Designing a minibinder against an Aquiluna SprT-like family protein

The binder covers a patch near the N-terminus of this SprT-like family protein from Aquiluna, where a helix lies beside a β-strand. Hydrophobic side chains run between the two, with polar and charged residues around the rim.

Target sequence, which may be one domain of the protein: MQERVIELAAKLFQQHGIVNYSFGFDRAIRRAGVCNYRDKRITLSKHLVLTGDLHQIEQVLLHEIAHALCGEGAGHGAIWKNKATELGYLHQRIDGNQIARESARYLGVCPGGHEHFRSRKPTSLLSCKHCAPKFSRRHLIDWSLR

Starting binder, 88 residues: QRLFNFSVKNDGWVLVDDPEIASRIIRVASRLLKEEGDELAFRQDGDIIEFYPANGDREPIMLLDNKGRLLIAFSYAEAFLKALEEEQ

Structure prediction before any mutation:
């Protein structure tokens, strides 16, 4: 996955005219990406890379590239927002359930008929939180490949 | 064994002028560095992207121009090209 991300980042740097910036990875837990104006460096968290979600990774990259292009003083103001839109950043608060539903390879169905979506087969037993807030063997989710 | 369209430059670089093959070599380099406990990183210098191992002196091992042509440092070229052939 990192090999796909480094290639994507290089392509985006060339496409959008970012100049004199470097790119690499970091181990940040609380930030998906960082634009360091002083060092002229964009980094992505390895935790984001491990999700394997190239669409989300690209969106984080575009967000940081817009910061590099607009400069430190723009923050998240109108200049930054317009540039980010121009680059293809969607500005959406992405509903995690909707993304999981649309992109998930696995469908889970509980005895109550509620649907759950995951990109990977769960490694542990999960129960439906809609049916009961605490784990319950009565509400175990049955997973299958879509 | 597949033959790629390459040329050898006198300056110690191997030219890959096919953007699709260049893209694949970049991914191979990233994977091989990760297997050795390192990582591929890059910096943009004008219209050129300089790829380098993140650990060490950051000496570039590949250069990518804005037309998708890739130069590979001679000391890395054999390993990267061999690994590319094995990905078939």
């Amino acid at each position: 996955m990192q090999e796909r991300v480094i290639e994507l980042a290089a392509k985006l740097f060339q496409q959008h005219g970012i100049v004199n910036y470097s790119f690499g990875f970091d181990r940040a837990i609380r930030r998906a990406g960082v634009c360091n104006y002083r060092d002229k460096r964009i980094t992505l968290s390895k935790h984001l890379v491990l999700t394997g979600d190239l669409h989300q990774i690209e969106q984080v990259l575009l967000h940081e590239i817009a910061h590099a292009l607009c400069g430190e003083g723009a923050g998240h103001g109108a200049i930054w927002k317009n540039k980010a839109t121009e680059l293809g950043y969607l500005h959406q608060r992405i509903d995690g359930n909707q993304i999981a539903r649309e992109s998930a390879r696995y469908l889970g169905v509980c005895p109550g008929g509620h649907e759950h979506f995951r990109s990977r087969k769960p490694t542990s037993l999960l129960s439906c939180k809609h049916c009961a807030p605490k784990f319950s063997r009565r509400h175990l989710i049955d997973w299958s490949l879509r | 064994q597949r033959l790629f369209n390459f040329s050898v430059k006198n300056d110690g670089w191997v030219l890959v002028d096919d953007p699709e093959i260049a893209s694949r070599i970049i991914r191979v380099a990233s994977r091989l560095l990760k297997e050795e406990g390192d990582e591929l990183a890059f910096r943009q210098d004008g219209d050129i992207i300089e790829f380098y191992p993140a650990n060490g002196d950051r000496e570039p091992i590949m250069l990518l121009d804005n037309k998708g042509r890739l130069l590979i440092a001679f000391s890395y070229a054999e390993a990267f090209l061999k690994a590319l052939e094995e990905e078939q």

None of these binders has been made or tested, so all structures and binding effects here are predictions.

In the starting model, the binder's third strand pairs with the target strand, while its first helix rests against the target helix. Each variant is built on the current lead, meaning the best design so far, and compared with it. Mutations are always in the binder.

1. Methionine in place of Leu40, together with histidine in place of Arg43, gives a better predicted binder than the starting design. Both sit in the third strand. Met40 lies against target Ile6 as the leucine does, and His43 keeps the contact with target Ser22 while also reaching Asn20. The compact ring may suit that polar surface, or the flexible methionine may fit Ile6 better, but their effects cannot be separated. This variant becomes the current lead.

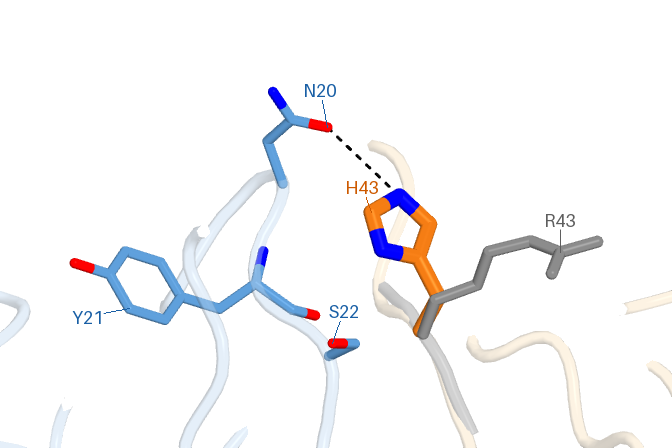
Histidine in place of Arg43 beside target Asn20, Tyr21 and Ser22, with the old side chain gray, the new one orange and target residues blue. Each close-up shows one of several predicted models, with close polar atoms joined by dashes; the discussion ignores those that don't recur across predictions.

2. Leucine in place of Phe42 and phenylalanine in place of His43 are expected to hurt badly. In the current lead, Phe42 nestles among target Ile6, Ala9, Ala10, Phe13 and Phe23, while His43 meets target Asn20 and Ser22. The variant cannot be placed reliably on the target. Underfilling the hydrophobic patch and putting a nonpolar ring over polar residues are both plausible causes. Neither mutation is kept.

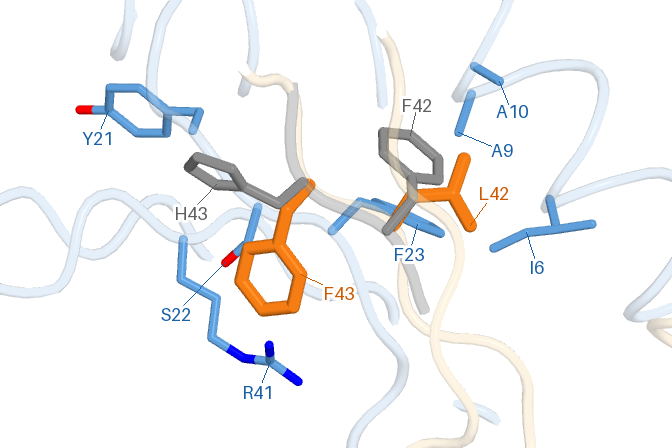
Leucine in place of Phe42 and phenylalanine in place of His43, overlaid on the earlier pose near target Ile6, Ala10, Ser22 and Phe23.

3. With glutamine in place of Met40 and phenylalanine in place of Leu64, the design is a much poorer predicted binder. Met40 ordinarily covers target Ile6, and Leu64, in the fifth strand, only grazes target Gln14. No convincing bound arrangement emerges for the variant. A polar amide may be a poor partner for isoleucine, or the larger ring may not fit at position 64. The current lead stands.

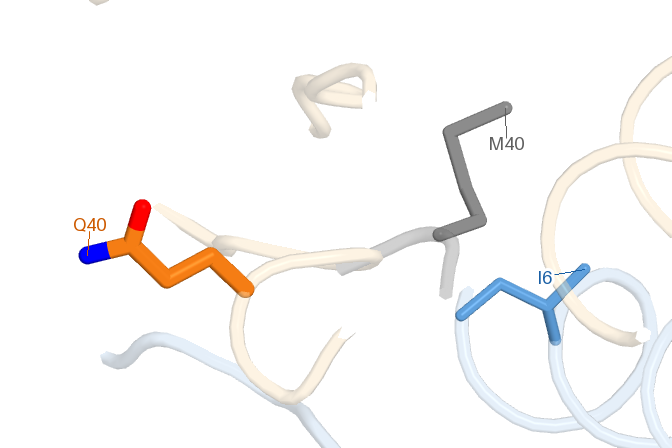
Glutamine in place of Met40, superimposed on the earlier pose next to target Ile6.

4. Pairing leucine in place of Phe42 with valine in place of Ile49 makes a far poorer predicted binder. Ile49, in the fourth strand, contacts target Ala10 and Gln14, so it shares Ala10 with the Phe42 ring. Shrinking both side chains could leave too little to cover the target helix. The variant's position on the target is uncertain, however, and this pair alone cannot show which mutation is responsible. The variant is dropped.

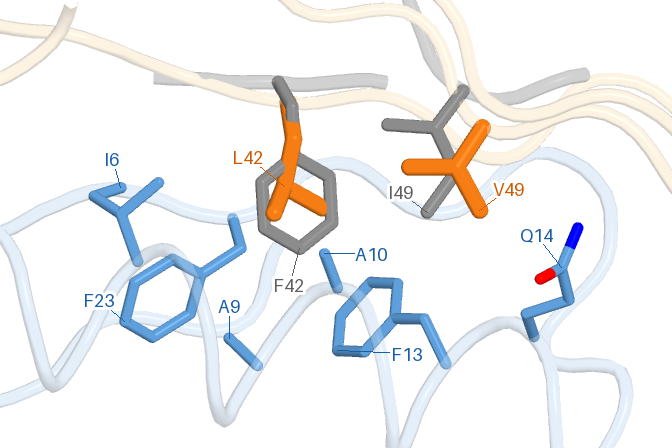
Leucine in place of Phe42 and valine in place of Ile49, with target Ala10, Phe13, Gln14 and Phe23.

5. Leucine in place of Ser23, on its own, is expected to hurt a great deal. The serine, in the first helix, hydrogen-bonds to target Glu7. Leucine instead presses against target Glu7 and Lys11, and a bulky hydrocarbon probably suits those charged residues poorly. Contacts also shift elsewhere: binder His43 meets target Tyr21, binder Phe51 meets target Ile6, and binder Arg58 nears the like-charged target Arg41. Additional contacts do not guarantee a better design, and Ser23 stays.

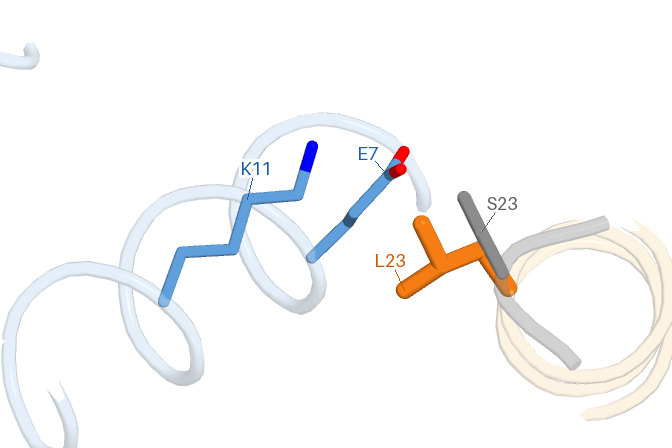
Leucine in place of Ser23, alongside target Glu7 and Lys11.

6. Glycine in place of Glu39 yields a poorer predicted binder. From the loop before the third strand, the glutamate forms a salt bridge with target Lys46, whereas glycine makes no lasting contact. Losing the charge pair is the simplest explanation, though glycine may also loosen the loop. Glu39 is retained.

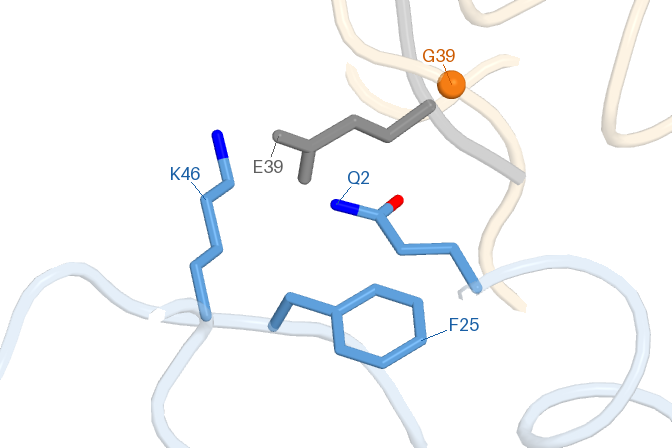
Glycine in place of Glu39, shown with target Gln2, Phe25 and Lys46.

7. Leucine in place of Lys34 and methionine in place of Gln44 are together expected to help. Position 34, in the first helix, touches target Gln2 either way. In the third strand, Gln44 rests only on target Phe13, while Met44 also reaches Gln14, Ile18 and Val19. It keeps the backbone hydrogen bond to target Tyr21 but loses the one to Asn20, and binder Arg58 comes near target Arg41. Broader hydrophobic coverage plausibly outweighs those costs, although Leu34 may contribute too. Both mutations are carried forward.

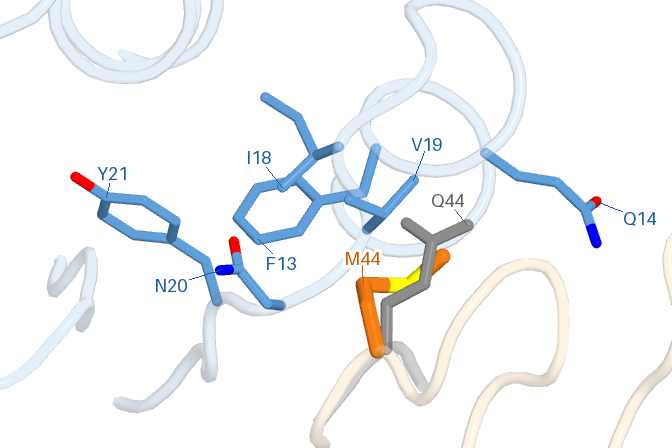
Methionine in place of Gln44, among target Phe13, Gln14, Ile18, Val19, Asn20 and Tyr21.

8. The variant with leucine in place of Phe42 and lysine in place of Asn66 is a much poorer predicted binder. Leu42 keeps the backbone hydrogen bond to target Phe23 and most of the ring's neighbors, but no longer reaches target Ile6. Binder Met44 loses target Val19, while binder His43 gains a hydrogen bond to the backbone of target Tyr21. Loop position 66 only skims target Gln14 in either form, which makes looser packing around position 42 the likelier cause. Both mutations are discarded.

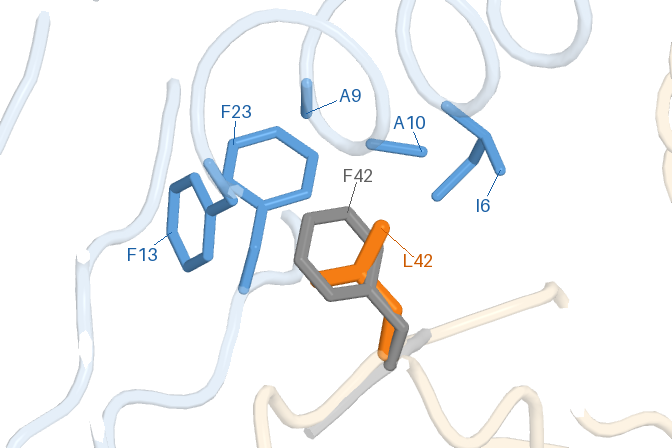
Leucine in place of Phe42, facing target Ile6, Ala9, Ala10, Phe13 and Phe23.

9. Arginine in place of Glu36 is expected to help. Neither side chain at this first-helix position makes a persistent contact with the target, so the contacts do not explain the gain. The charge reversal might act through the binder's own stability or through longer-range electrostatics. Arg36 joins the current lead.

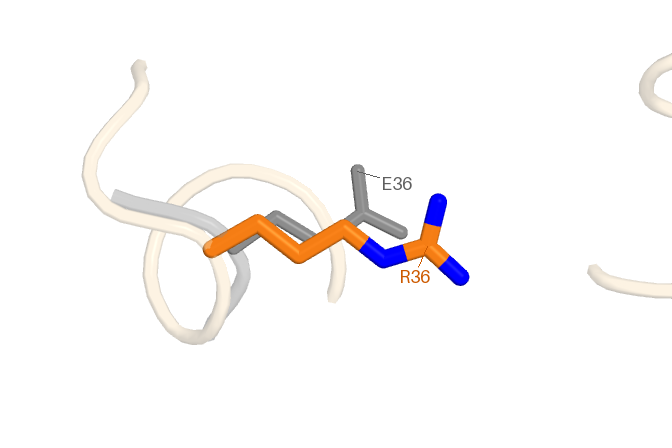
Arginine in place of Glu36, with no target residue near enough to be drawn.

10. Combining methionine in place of Leu34 with lysine in place of Glu39 is expected to hurt severely. Position 34 still contacts target Gln2. Lys39 keeps the contact that Glu39 now has with target Phe25 and adds Gln2, but the salt bridge to target Lys46 disappears. A positive charge where the target offers a lysine is the probable problem, though its effect is not isolated here. The current lead is unchanged.

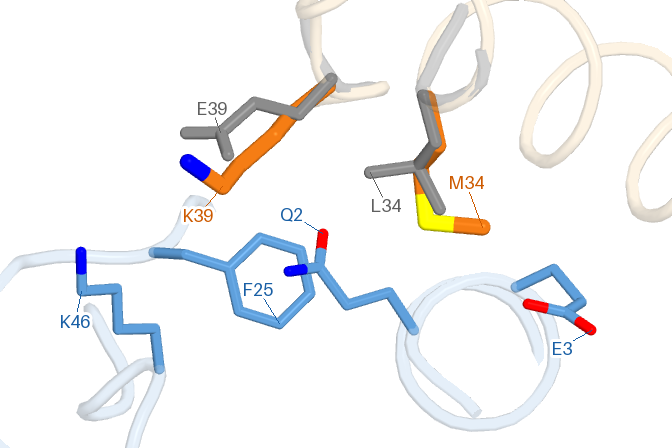
Lysine in place of Glu39 and methionine in place of Leu34, near target Gln2, Glu3, Phe25 and Lys46.

11. Proline in place of Ala41 produces a far poorer predicted binder. The alanine only brushes target Ile6, Phe23 and Gly24, and proline brushes the last two. Binder Met40 loses its hold on target Ile6, although binder His43 gains a hydrogen bond to target Ser22. Proline restricts the backbone and lacks an amide hydrogen, so it likely distorts the third strand between two residues that face the hydrophobic patch. Ala41 remains.

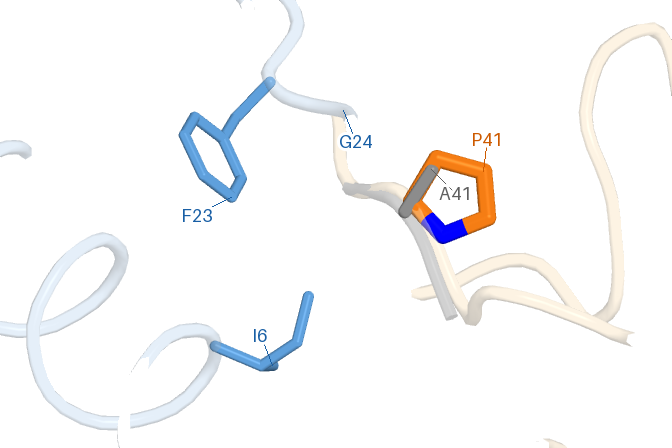
Proline in place of Ala41, beside target Ile6, Phe23 and Gly24.

12. Asparagine in place of Ser23 leaves predicted binding about the same. The hydrogen bond to target Glu7 gives way to a glancing contact. That bond therefore seems dispensable, and the leucine in variant 5 more likely suffers from its bulk or hydrophobicity than from the missing bond. The current lead keeps serine.

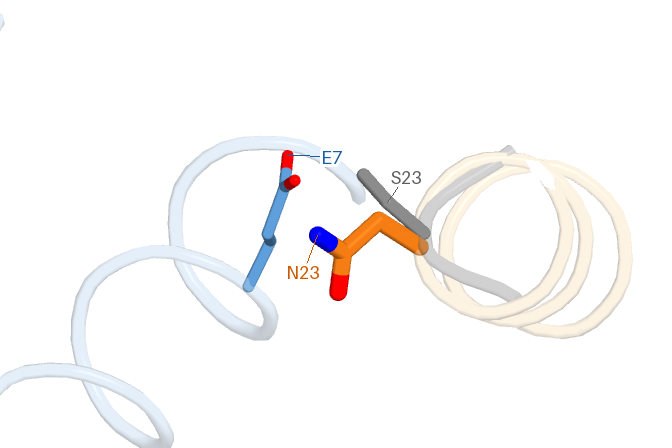
Asparagine in place of Ser23, next to target Glu7.

13. With valine in place of Glu39 and histidine in place of Asp45, the result is a poorer predicted binder. Val39 preserves the contact with target Phe25 but cannot pair with target Lys46. Position 45, in the third strand, has no stable target contact before or after. An indirect effect of His45 is possible, but glycine, lysine and valine at position 39 all remove the same salt bridge, and all appear in poorer variants. Neither mutation is adopted.

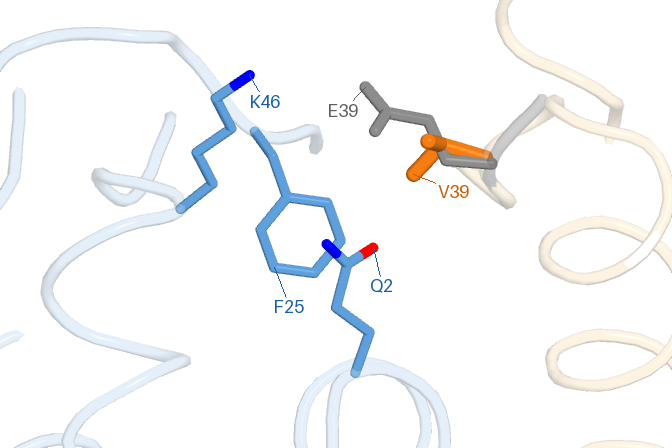
Valine in place of Glu39, with target Gln2, Phe25 and Lys46.

14. Leucine in place of Phe42, accompanied by tyrosine in place of Gly46, is expected to hurt. In this comparison both residues at position 42 contact target Ala9, Ala10, Phe13 and Phe23. In the loop, Gly46 lightly touches target Ile18 and Val19, and the much larger tyrosine grazes only Val19. Binder Arg27 also comes close to target Arg4. That repulsion, the smaller side chain at 42 or the loss of a flexible glycine could each contribute. The variant is set aside.

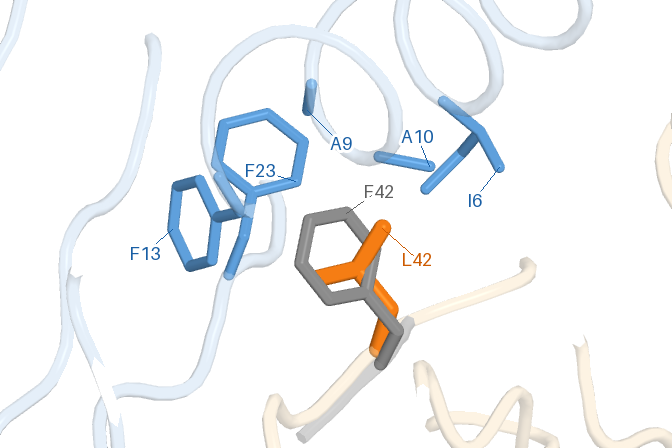
Leucine in place of Phe42, against target Ile6, Ala9, Ala10, Phe13 and Phe23.

15. Tryptophan in place of Met40 plus glutamate in place of Phe42 makes a much poorer predicted binder. The original pair covers target Ile6, Ala9, Ala10, Phe13 and Phe23, whereas the variant finds no dependable placement. Burying a carboxylate among those nonpolar residues should be costly, and tryptophan may be too large for the space beside Ile6. Both mutations are rejected.

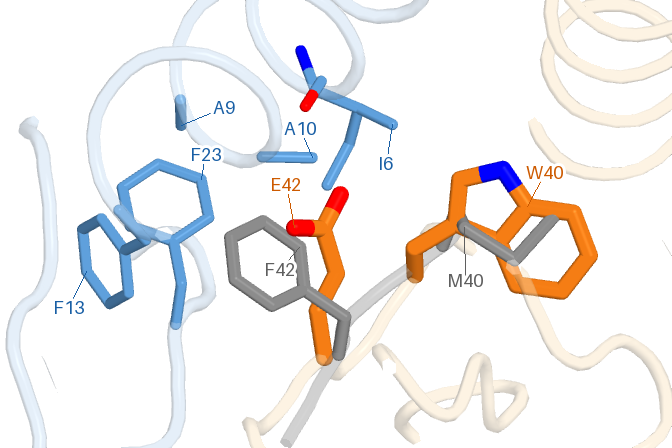
Glutamate in place of Phe42 and tryptophan in place of Met40, overlaid on the earlier pose by target Ile6, Ala9, Ala10, Phe13 and Phe23.

16. Leucine in place of Phe42 with asparagine in place of Asp45 is expected to hurt considerably. Leu42 retains the same target neighbors and the backbone hydrogen bond to target Phe23, and position 45 still makes no consistent contact. Binder Met44 loses target Gln14, but that hardly accounts for so large a drop. Leucine may touch the same residues while filling the space less completely than an aromatic ring. The current lead holds.

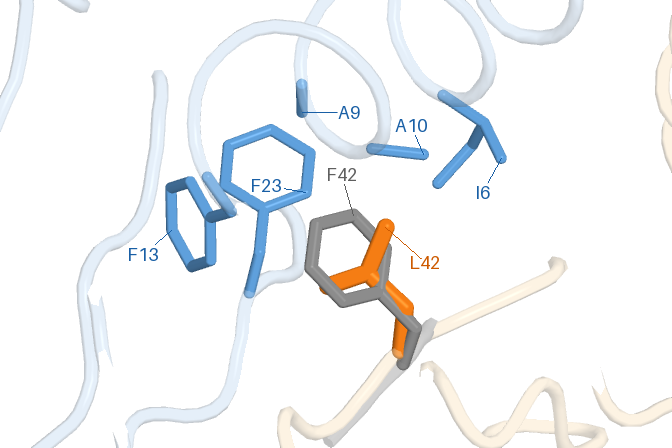
Leucine in place of Phe42, surrounded by target Ile6, Ala9, Ala10, Phe13 and Phe23.

17. Valine in place of Ile49, alone, gives a better predicted binder. It keeps the contacts with target Ala10 and Gln14. Elsewhere, binder Glu39 gains a hydrogen bond to target Gln2, and the backbone of binder Leu64 gains one to target Gln14, so the smaller side chain may let the surfaces settle together. This also points to Leu42 as the trouble in variant 4, although the surrounding sequence differs. Val49 is carried forward.

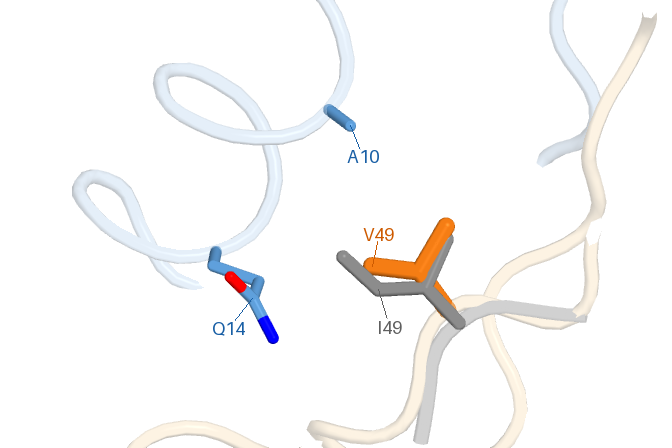
Valine in place of Ile49, beside target Ala10 and Gln14.

18. Lysine in place of Arg27 is expected to make little difference. From the first helix, either residue lies against target Glu3 and forms a salt bridge with target Glu7. A long, positively charged side chain of either kind appears sufficient. Arg27 stays in the current lead.

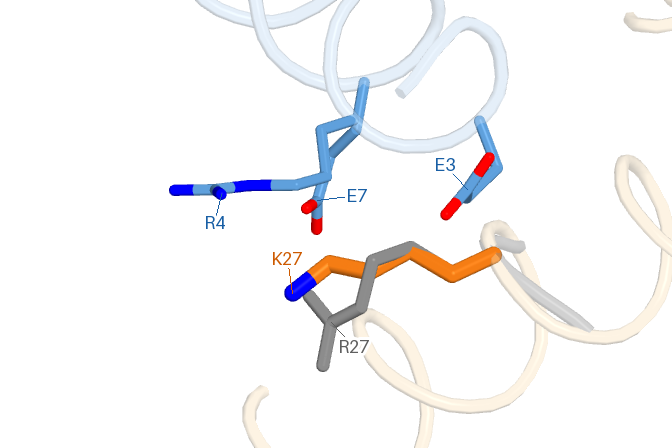
Lysine in place of Arg27, near target Glu3, Arg4 and Glu7.

19. With serine in place of Asp65, predicted binding is essentially unchanged. This fifth-strand residue hydrogen-bonds to target Gln14 through its backbone, which serine supplies equally well. That probably explains the tolerance, and Asp65 is kept.

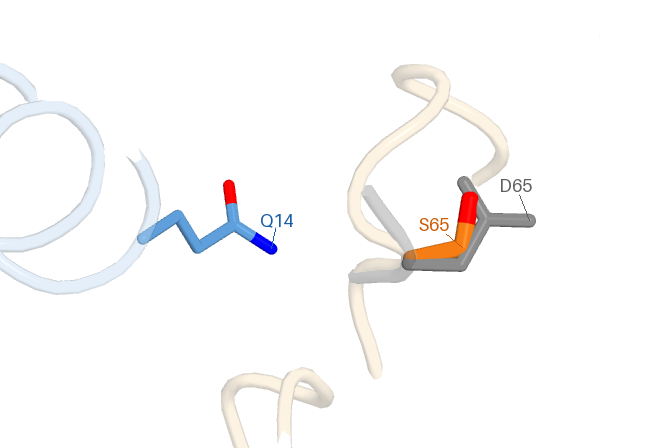
Serine in place of Asp65, next to target Gln14.

The best design overall is variant 17, a far better predicted binder than the start. It carries Leu34, Arg36, Met40, His43, Met44 and Val49.

Final sequence: QRLFNFSVKNDGWVLVDDPEIASRIIRVASRLLLERGDEMAFHMDGDIVEFYPANGDREPIMLLDNKGRLLIAFSYAEAFLKALEEEQ

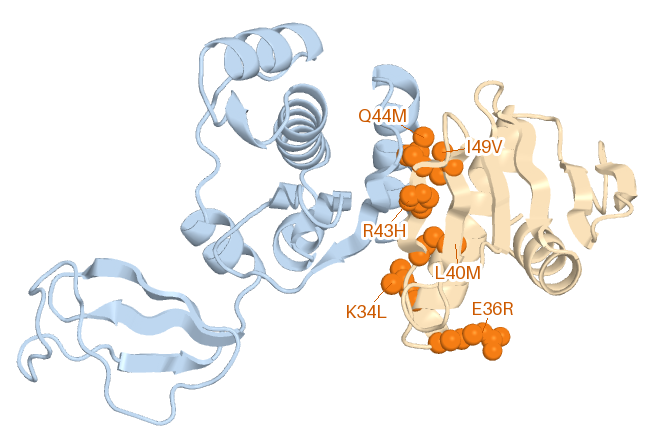
The whole final complex, with the target pale blue, the binder pale orange and the side chains that differ from the start as orange spheres.

The predictions favor a binder that pairs its strand backbone with target Asn20, Tyr21 and Phe23 and fills the adjacent hydrophobic patch. At the center they favor phenylalanine at binder position 42. It is never changed alone, but every variant that replaces it fares worse. Around it, flexible nonpolar side chains suit position 40, over target Ile6, and position 44, over target Phe13, Ile18 and Val19, though each methionine arrives with a second mutation. Valine is preferred to isoleucine at position 49, against target Ala10 and Gln14.

At the rim, the models favor glutamate at binder position 39, opposite target Lys46. They accept arginine or lysine at 27 and a small polar residue at 23, both facing target Glu7, and they prefer arginine to glutamate at 36 for reasons the contacts leave open. They argue against proline at 41 in the pairing strand, leucine at 23 and loss of the negative charge at 39. With less certainty, since the evidence comes from paired mutations, they also disfavor polar or charged side chains at 40 and 42.